The target is the transcription regulator PadR N-terminal domain-containing protein from Candidatus Acetothermia bacterium.

Target sequence: MAARGMLKFWVLKLLSQGSKTGYELIKEIEREVGWQPSPGSVYPLLQMLGDGGLLAARPVGNKVYWELTLEGQRYLNELWDRRKEWLKELGIKEQAVWKAFDDPNHPMRLLPRMAQLVRQAFSQGKAKEAFRILEEARDRLAKLVEEG

Starting minibinder: SDEEEFERKKRKTVKAAKLLLLAFIMLAGQIMASTGDEDAQRELVRLLERLRDRLAGHARRKFGEDAGRQVERAYRNLFDFFIN

In silico complex, binder last:
Amino acid sequence: MAARGMLKFWVLKLLSQGSKTGYELIKEIEREVGWQPSPGSVYPLLQMLGDGGLLAARPVGNKVYWELTLEGQRYLNELWDRRKEWLKELGIKEQAVWKAFDDPNHPMRLLPRMAQLVRQAFSQGKAKEAFRILEEARDRLAKLVEEG
Amino acid sequence: SDEEEFERKKRKTVKAAKLLLLAFIMLAGQIMASTGDEDAQRELVRLLERLRDRLAGHARRKFGEDAGRQVERAYRNLFDFFIN
């Protein structure tokens, strides 16, 4: 099952800024999150959102521009509200999120680099070892949380 | 007081658990969004579920049912946002 929630949020957010092609969306998401989403994930997501009435497709020549509908904007507002709620629950201030986004050395920017390395390991046939490393990291970090 | 210290430790532990869940859910989501390999996606979800169960179980055993439910609710909300 593809990770549609994160891609869906970014697609809707970027289209709230103006209509874009699928190619432009892939490039802009990569710029925002530091890893390139798969076209095989993005294009079916665009079609699904269009079928659901959240986006509209507008052919212009041999390109297709996607744009946010009124219902799509309403849905994006709901996603923003949910984001604010879990940030509040976690004790994370909105300013801290923007500082993380603006600082290339912020610890949270480690996550997209780690994801890139795991993807490289998958392409090299080392998925099993990559999973073992992730599981070990999970277990060691959980132990630190439990020990206080 | 002892009750104030208990609640402080409860909040600290639950917050740390939620932040660890956020980090792993975001990491898994980025990996899953960049691959179409369904087996890898299922393994990442299992990795997250075991983390959820471990952290919620620990919070529940140490600070009670409400602490466990807070961790589980945070997992559900984060998973829905980043994965679904």

Every structure and outcome here is a model's prediction, not an experimental result.

If the binder is given Q30A+S34D, it is predicted to bind the target better. Ala30 gives up glutamine's hydrogen bond to target Trp35 and gains a backbone hydrogen bond with Arg119. Asp34 hydrogen-bonds to the target's Ser38 and Ser41. A carboxylate is a good acceptor for such groups, which may outweigh the loss. Both substitutions are carried forward.

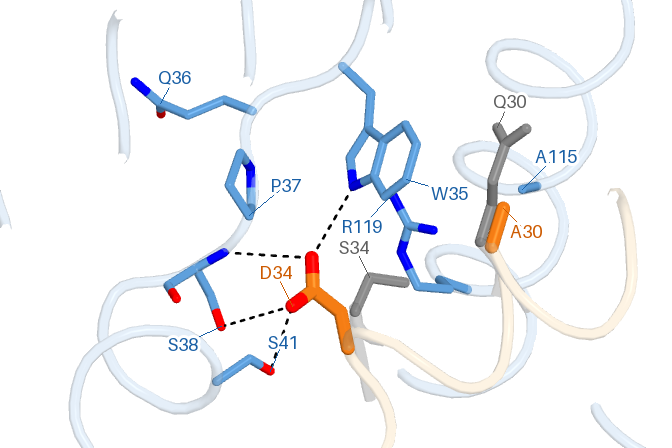
Q30A+S34D near Trp35, Ser38, Ser41 and Arg119, with old side chains gray, new ones orange and these target residues blue. Only one of the repeated predictions is pictured each time, with dashes for its possible hydrogen bonds; the text counts only contacts that most of the models share.

Incorporating F24M+E43R is expected to leave affinity about the same. Met24 keeps target Arg138 but loses the ring's contacts with Ala137 and Leu141, while Arg43 adds a salt bridge to target Glu135. The effects may cancel, or both may be small. Neither substitution is kept.

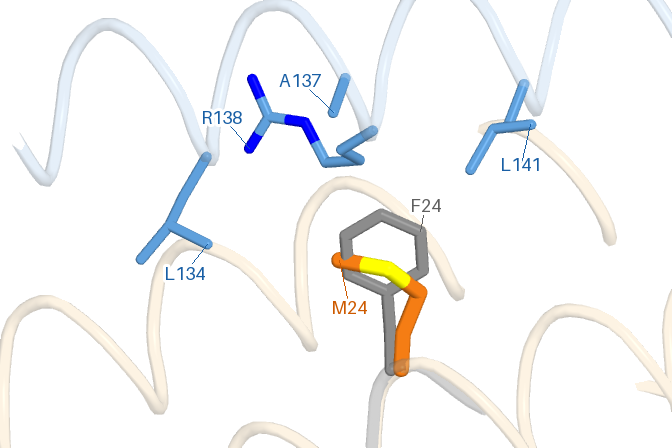
F24M beside target Ala137, Arg138 and Leu141.

The mutant being evaluated is I31V+R54Y, and it is a looser predicted binder than the best design so far. Val31 retains isoleucine's hydrophobic partners on the target. Tyr54 hydrogen-bonds to target Glu146 but cannot replace arginine's salt bridges to Asp139 and Glu146. Removing a positive charge from this acidic patch is the likelier cost.

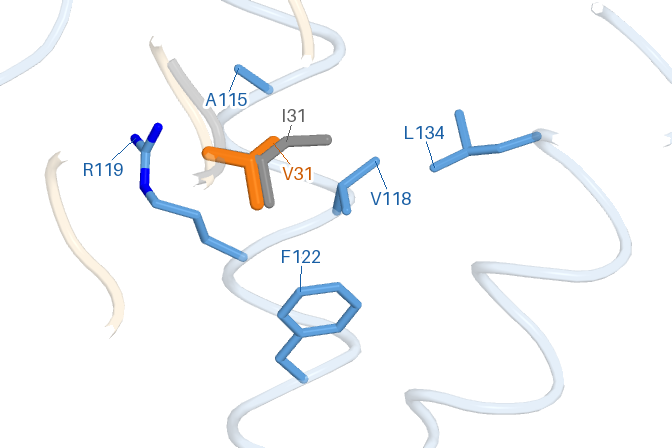
I31V among target Ala115, Val118, Arg119 and Phe122.

For M32F+D34Y+I83L, the prediction is unfavorable. Binder positions 32 and 83 keep their contacts with target Ala3 and Arg4. Tyr34, however, only rests against target Arg119, and the hydrogen bonds to Ser38 and Ser41 disappear, suggesting that this site prefers a compact acceptor.

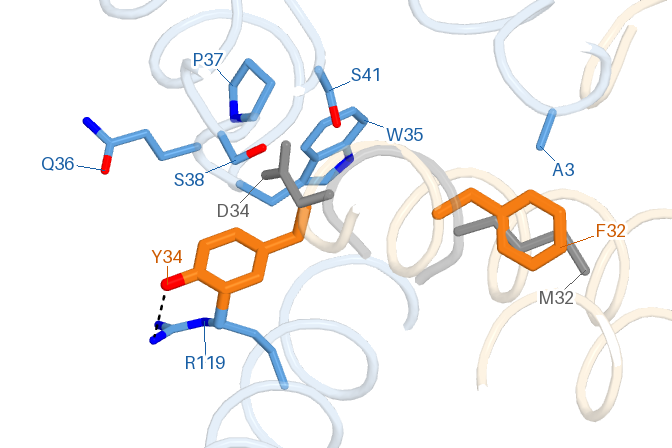
M32F+D34Y near target Ala3, Ser38, Ser41 and Arg119.

Given A30M+E43R+L47F, the binder is expected to bind better. Met30 reaches the target's Met6, Leu111, Pro112 and Ala115, a nonpolar group well suited to a long, flexible side chain. Arg43 pairs with target Glu135, and Phe47 keeps leucine's partners. The added burial at position 30 is a plausible cause, though no mutant isolates it. All three are carried forward.

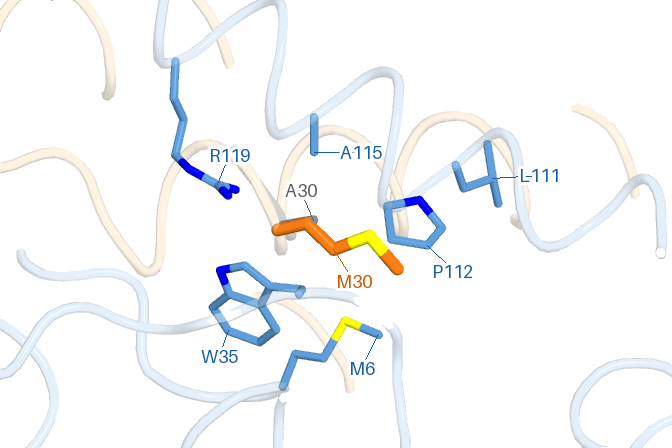
A30M among target Met6, Leu111, Pro112 and Ala115.

Incorporating L22V+Q41V+N84E is predicted to reduce affinity. The shorter Val22 still meets target Leu90 but no longer reaches Trp86, and Glu84 loses the backbone hydrogen bond with target Lys8. Either loss could matter, while binder position 41 stays at the margin of the interface.

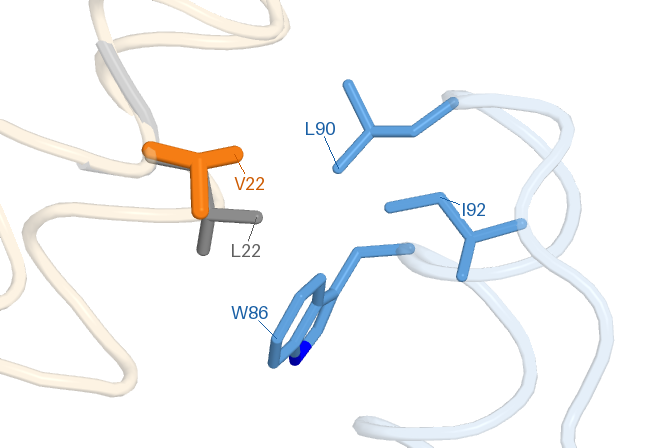
L22V beside target Trp86, Leu90 and Ile92.

With L20Y+F47L+F81H, the modelled binder is looser than the best design so far. Tyr20 trades target Ala142 for Val145, and Leu47 keeps the same partners. His81 stays against target Arg83 and Trp86 but loses Phe9 and Leu79, so a smaller, more polar ring may fill this hydrophobic site poorly.

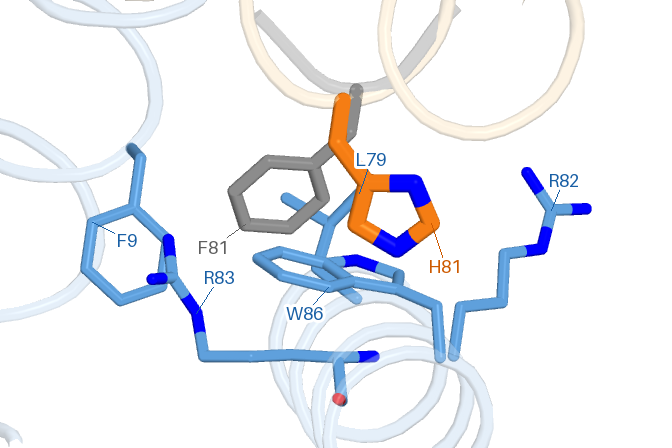
F81H among target Phe9, Leu79, Arg83 and Trp86.

For A33Y+F81T, the computed effect is strongly unfavorable. Tyr33 adds contacts with target Leu7 and Pro37 but loses the backbone hydrogen bond to Ser41, and the binder's neighboring Asp34 loses some packing. Thr81 hydrogen-bonds to target Trp86 while leaving Phe9, Leu79 and Arg83. Crowding at one site may compound a gap at the other.

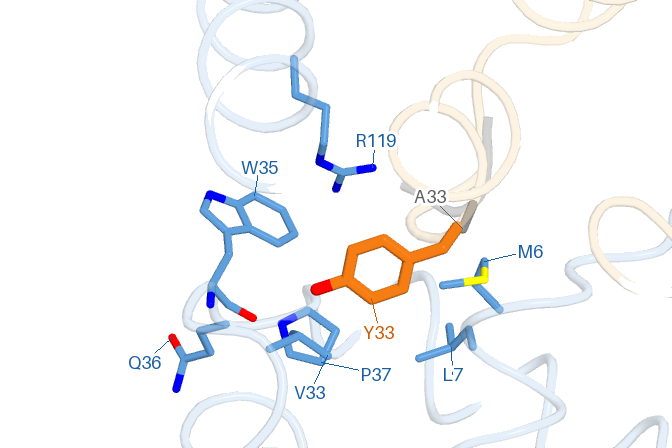
A33Y near target Leu7, Trp35 and Pro37.

If the binder receives L22I+A74K, it is predicted to bind far worse. Ile22 still touches target Trp86 and Leu90. Lys74 forms a salt bridge with target Glu89, but the binder's Lys18 loses its own bridge to that residue. Competition between the lysines or isoleucine's branching may hurt, though the contacts do not explain so large a drop.

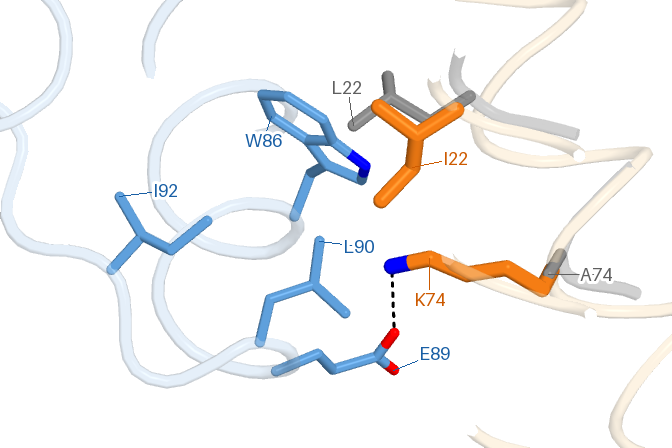
L22I+A74K beside target Trp86, Glu89 and Leu90.

Incorporating A16I+F47N makes little difference to computed affinity. Ile16 touches target Val145, as alanine does. Asn47 loses target Leu134 but stays against Glu135 and hydrogen-bonds to Arg138. This partly charged surface seems to accept polar as well as nonpolar partners. The best design so far is unchanged.

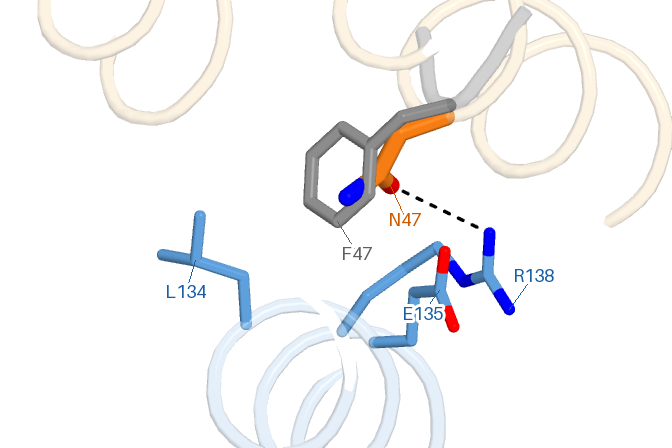
F47N beside target Leu134, Glu135 and Arg138.

The next mutant, A40Y+N77L, is a tighter predicted binder than the best design so far. Where alanine touches only target Phe122, Tyr40 also spans Ala127 and Phe131. Leu77 replaces a scarcely engaged asparagine and lies against target Glu85, Trp86 and Glu89. Each covers more of the target's aromatic surface, so either could contribute, and both are carried forward.

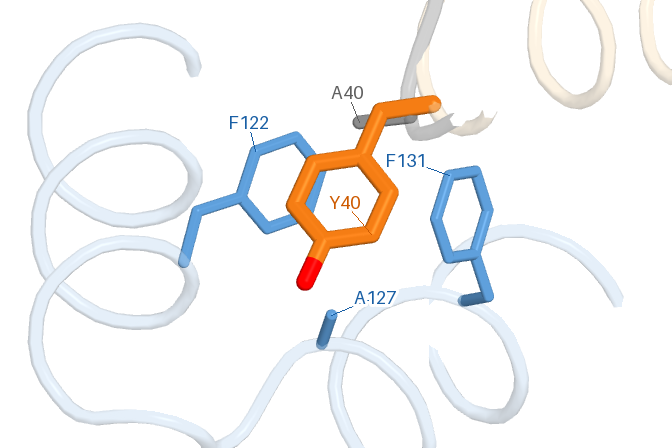
A40Y beside target Phe122, Ala127 and Phe131.

For T13V+F81S, the prediction is unfavorable. Binder position 13 only grazes target Val145 before and after. Ser81 hydrogen-bonds to target Trp86 but gives up the ring's packing against Phe9, Arg82, Arg83 and Trp86. As with threonine, a hydroxyl appears to be poor compensation for a buried ring.

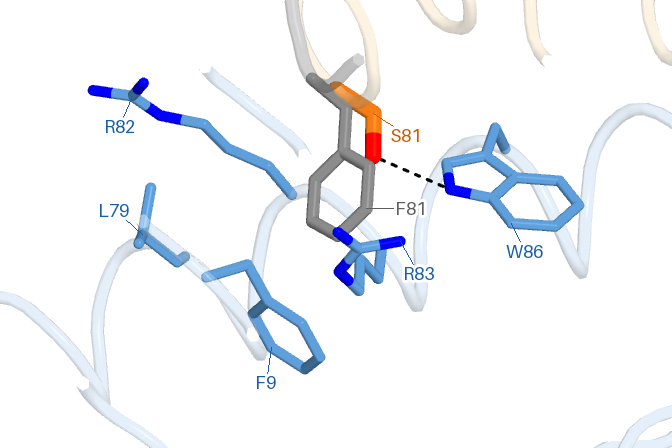
F81S among target Phe9, Arg82, Arg83 and Trp86.

Given R50A+L55F, the binder is expected to bind about as well as before. Binder position 50 hardly engages target Arg138 in either form, and Phe55 meets the same target residues as leucine, Ala142 and Val145. The larger side chain finds no new partner, and the mutant is set aside.

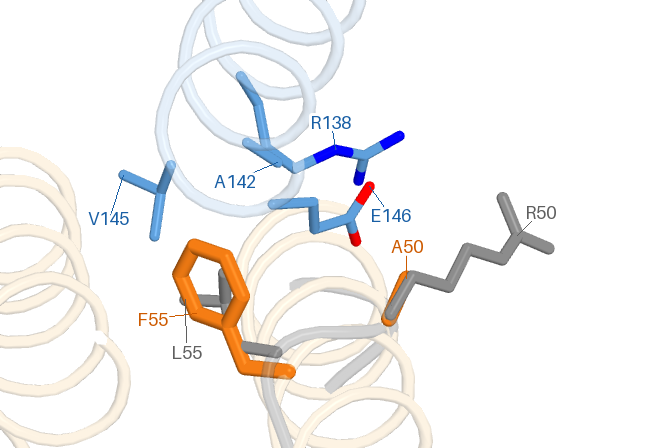
R50A+L55F near target Arg138, Ala142 and Val145.

Incorporating F24M+Y40L leaves predicted affinity about level. Met24 largely withdraws from target Arg138 and Leu141, and Leu40 keeps only target Phe122. The lost contacts would suggest a cost, so neither ring seems essential, and Leu77 may account for part of the earlier gain. Neither substitution is kept.

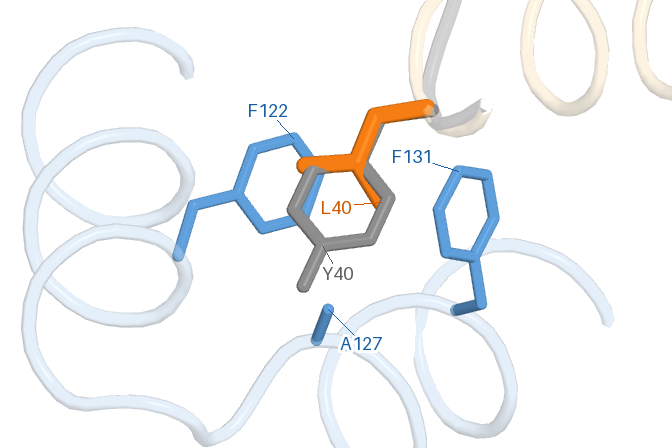
Y40L beside target Phe122, Ala127 and Phe131.

With F24D+A33W+Y40M, the modelled binder is looser than the best design so far. Asp24 loses target Leu141 and only brushes Arg138, while Met40 retains target Phe122 and Phe131. Trp33 adds target Leu7, Val33 and Pro37 but, like tyrosine, forfeits the backbone hydrogen bond to Ser41. Bulk at position 33 or charge at position 24 could be responsible.

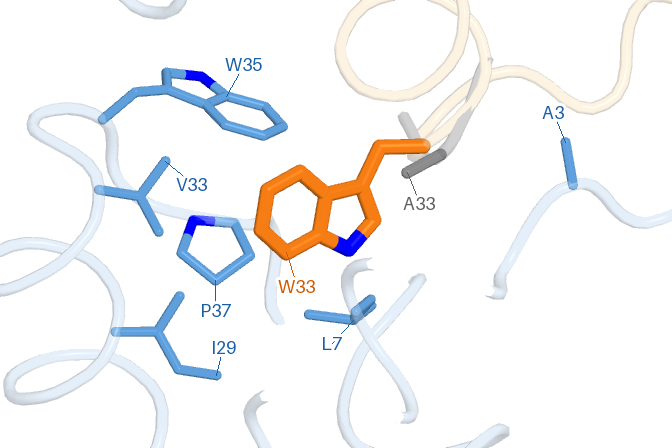
A33W among target Leu7, Val33, Trp35 and Pro37.

For T13I+L22E, the computed effect is strongly unfavorable. Ile13 settles against target Val145, but Glu22 makes only glancing contact with target Trp86, Leu90 and Ile92. The likely penalty is losing leucine's packing while placing a carboxylate, which prefers water, beside nonpolar side chains.

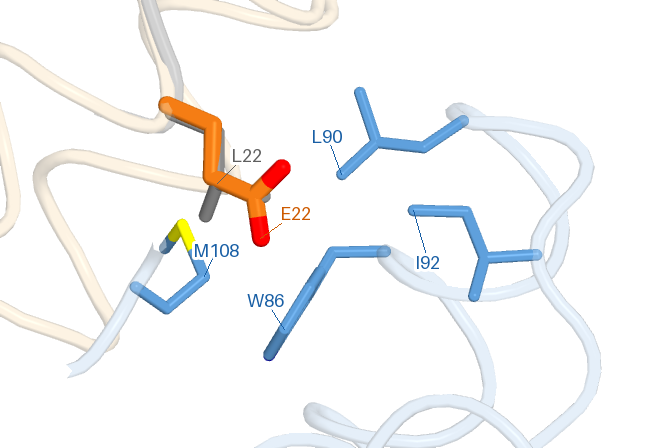
L22E near target Trp86, Leu90 and Ile92.

The best design overall carries Q30M+S34D+A40Y+E43R+L47F+N77L. It is predicted to bind far better than the starting design, and its interface is modelled with confidence.

Final sequence: SDEEEFERKKRKTVKAAKLLLLAFIMLAGMIMADTGDEDYQRRLVRFLERLRDRLAGHARRKFGEDAGRQVERAYRLLFDFFIN

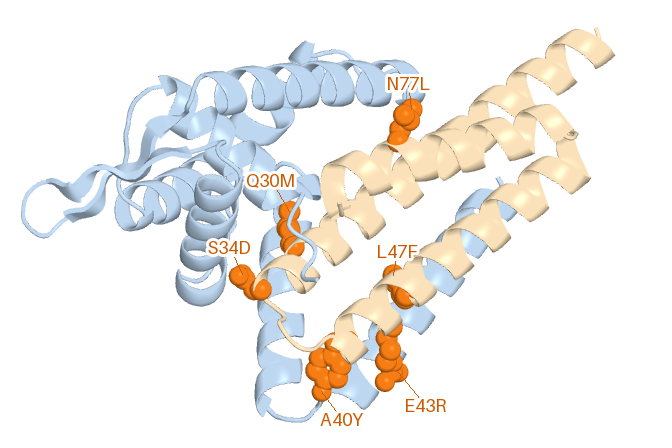
The final complex, with the target pale blue, the binder pale orange and side chains that differ from the start as orange spheres.

Because substitutions come in groups, this target's preferences at single positions are inferences. The predictions favor hydrophobic cover around target Trp86, supplied by the binder's Leu22, Leu77 and Phe81. They also favor a long nonpolar side chain at binder position 30, a small residue at 33, and aspartate at 34 to hydrogen-bond with target Ser38 and Ser41. Positive charges appear worth keeping at binder position 54, facing target Asp139 and Glu146, and at position 18, facing target Glu89. Binder positions 16, 40, 47, 50 and 55 seem more tolerant.

The predictions argue against shortening, reshaping or charging the binder's Leu22, making Phe81 smaller and more polar, putting large rings at positions 33 or 34, removing the charge at 54, or adding a competing lysine at 74.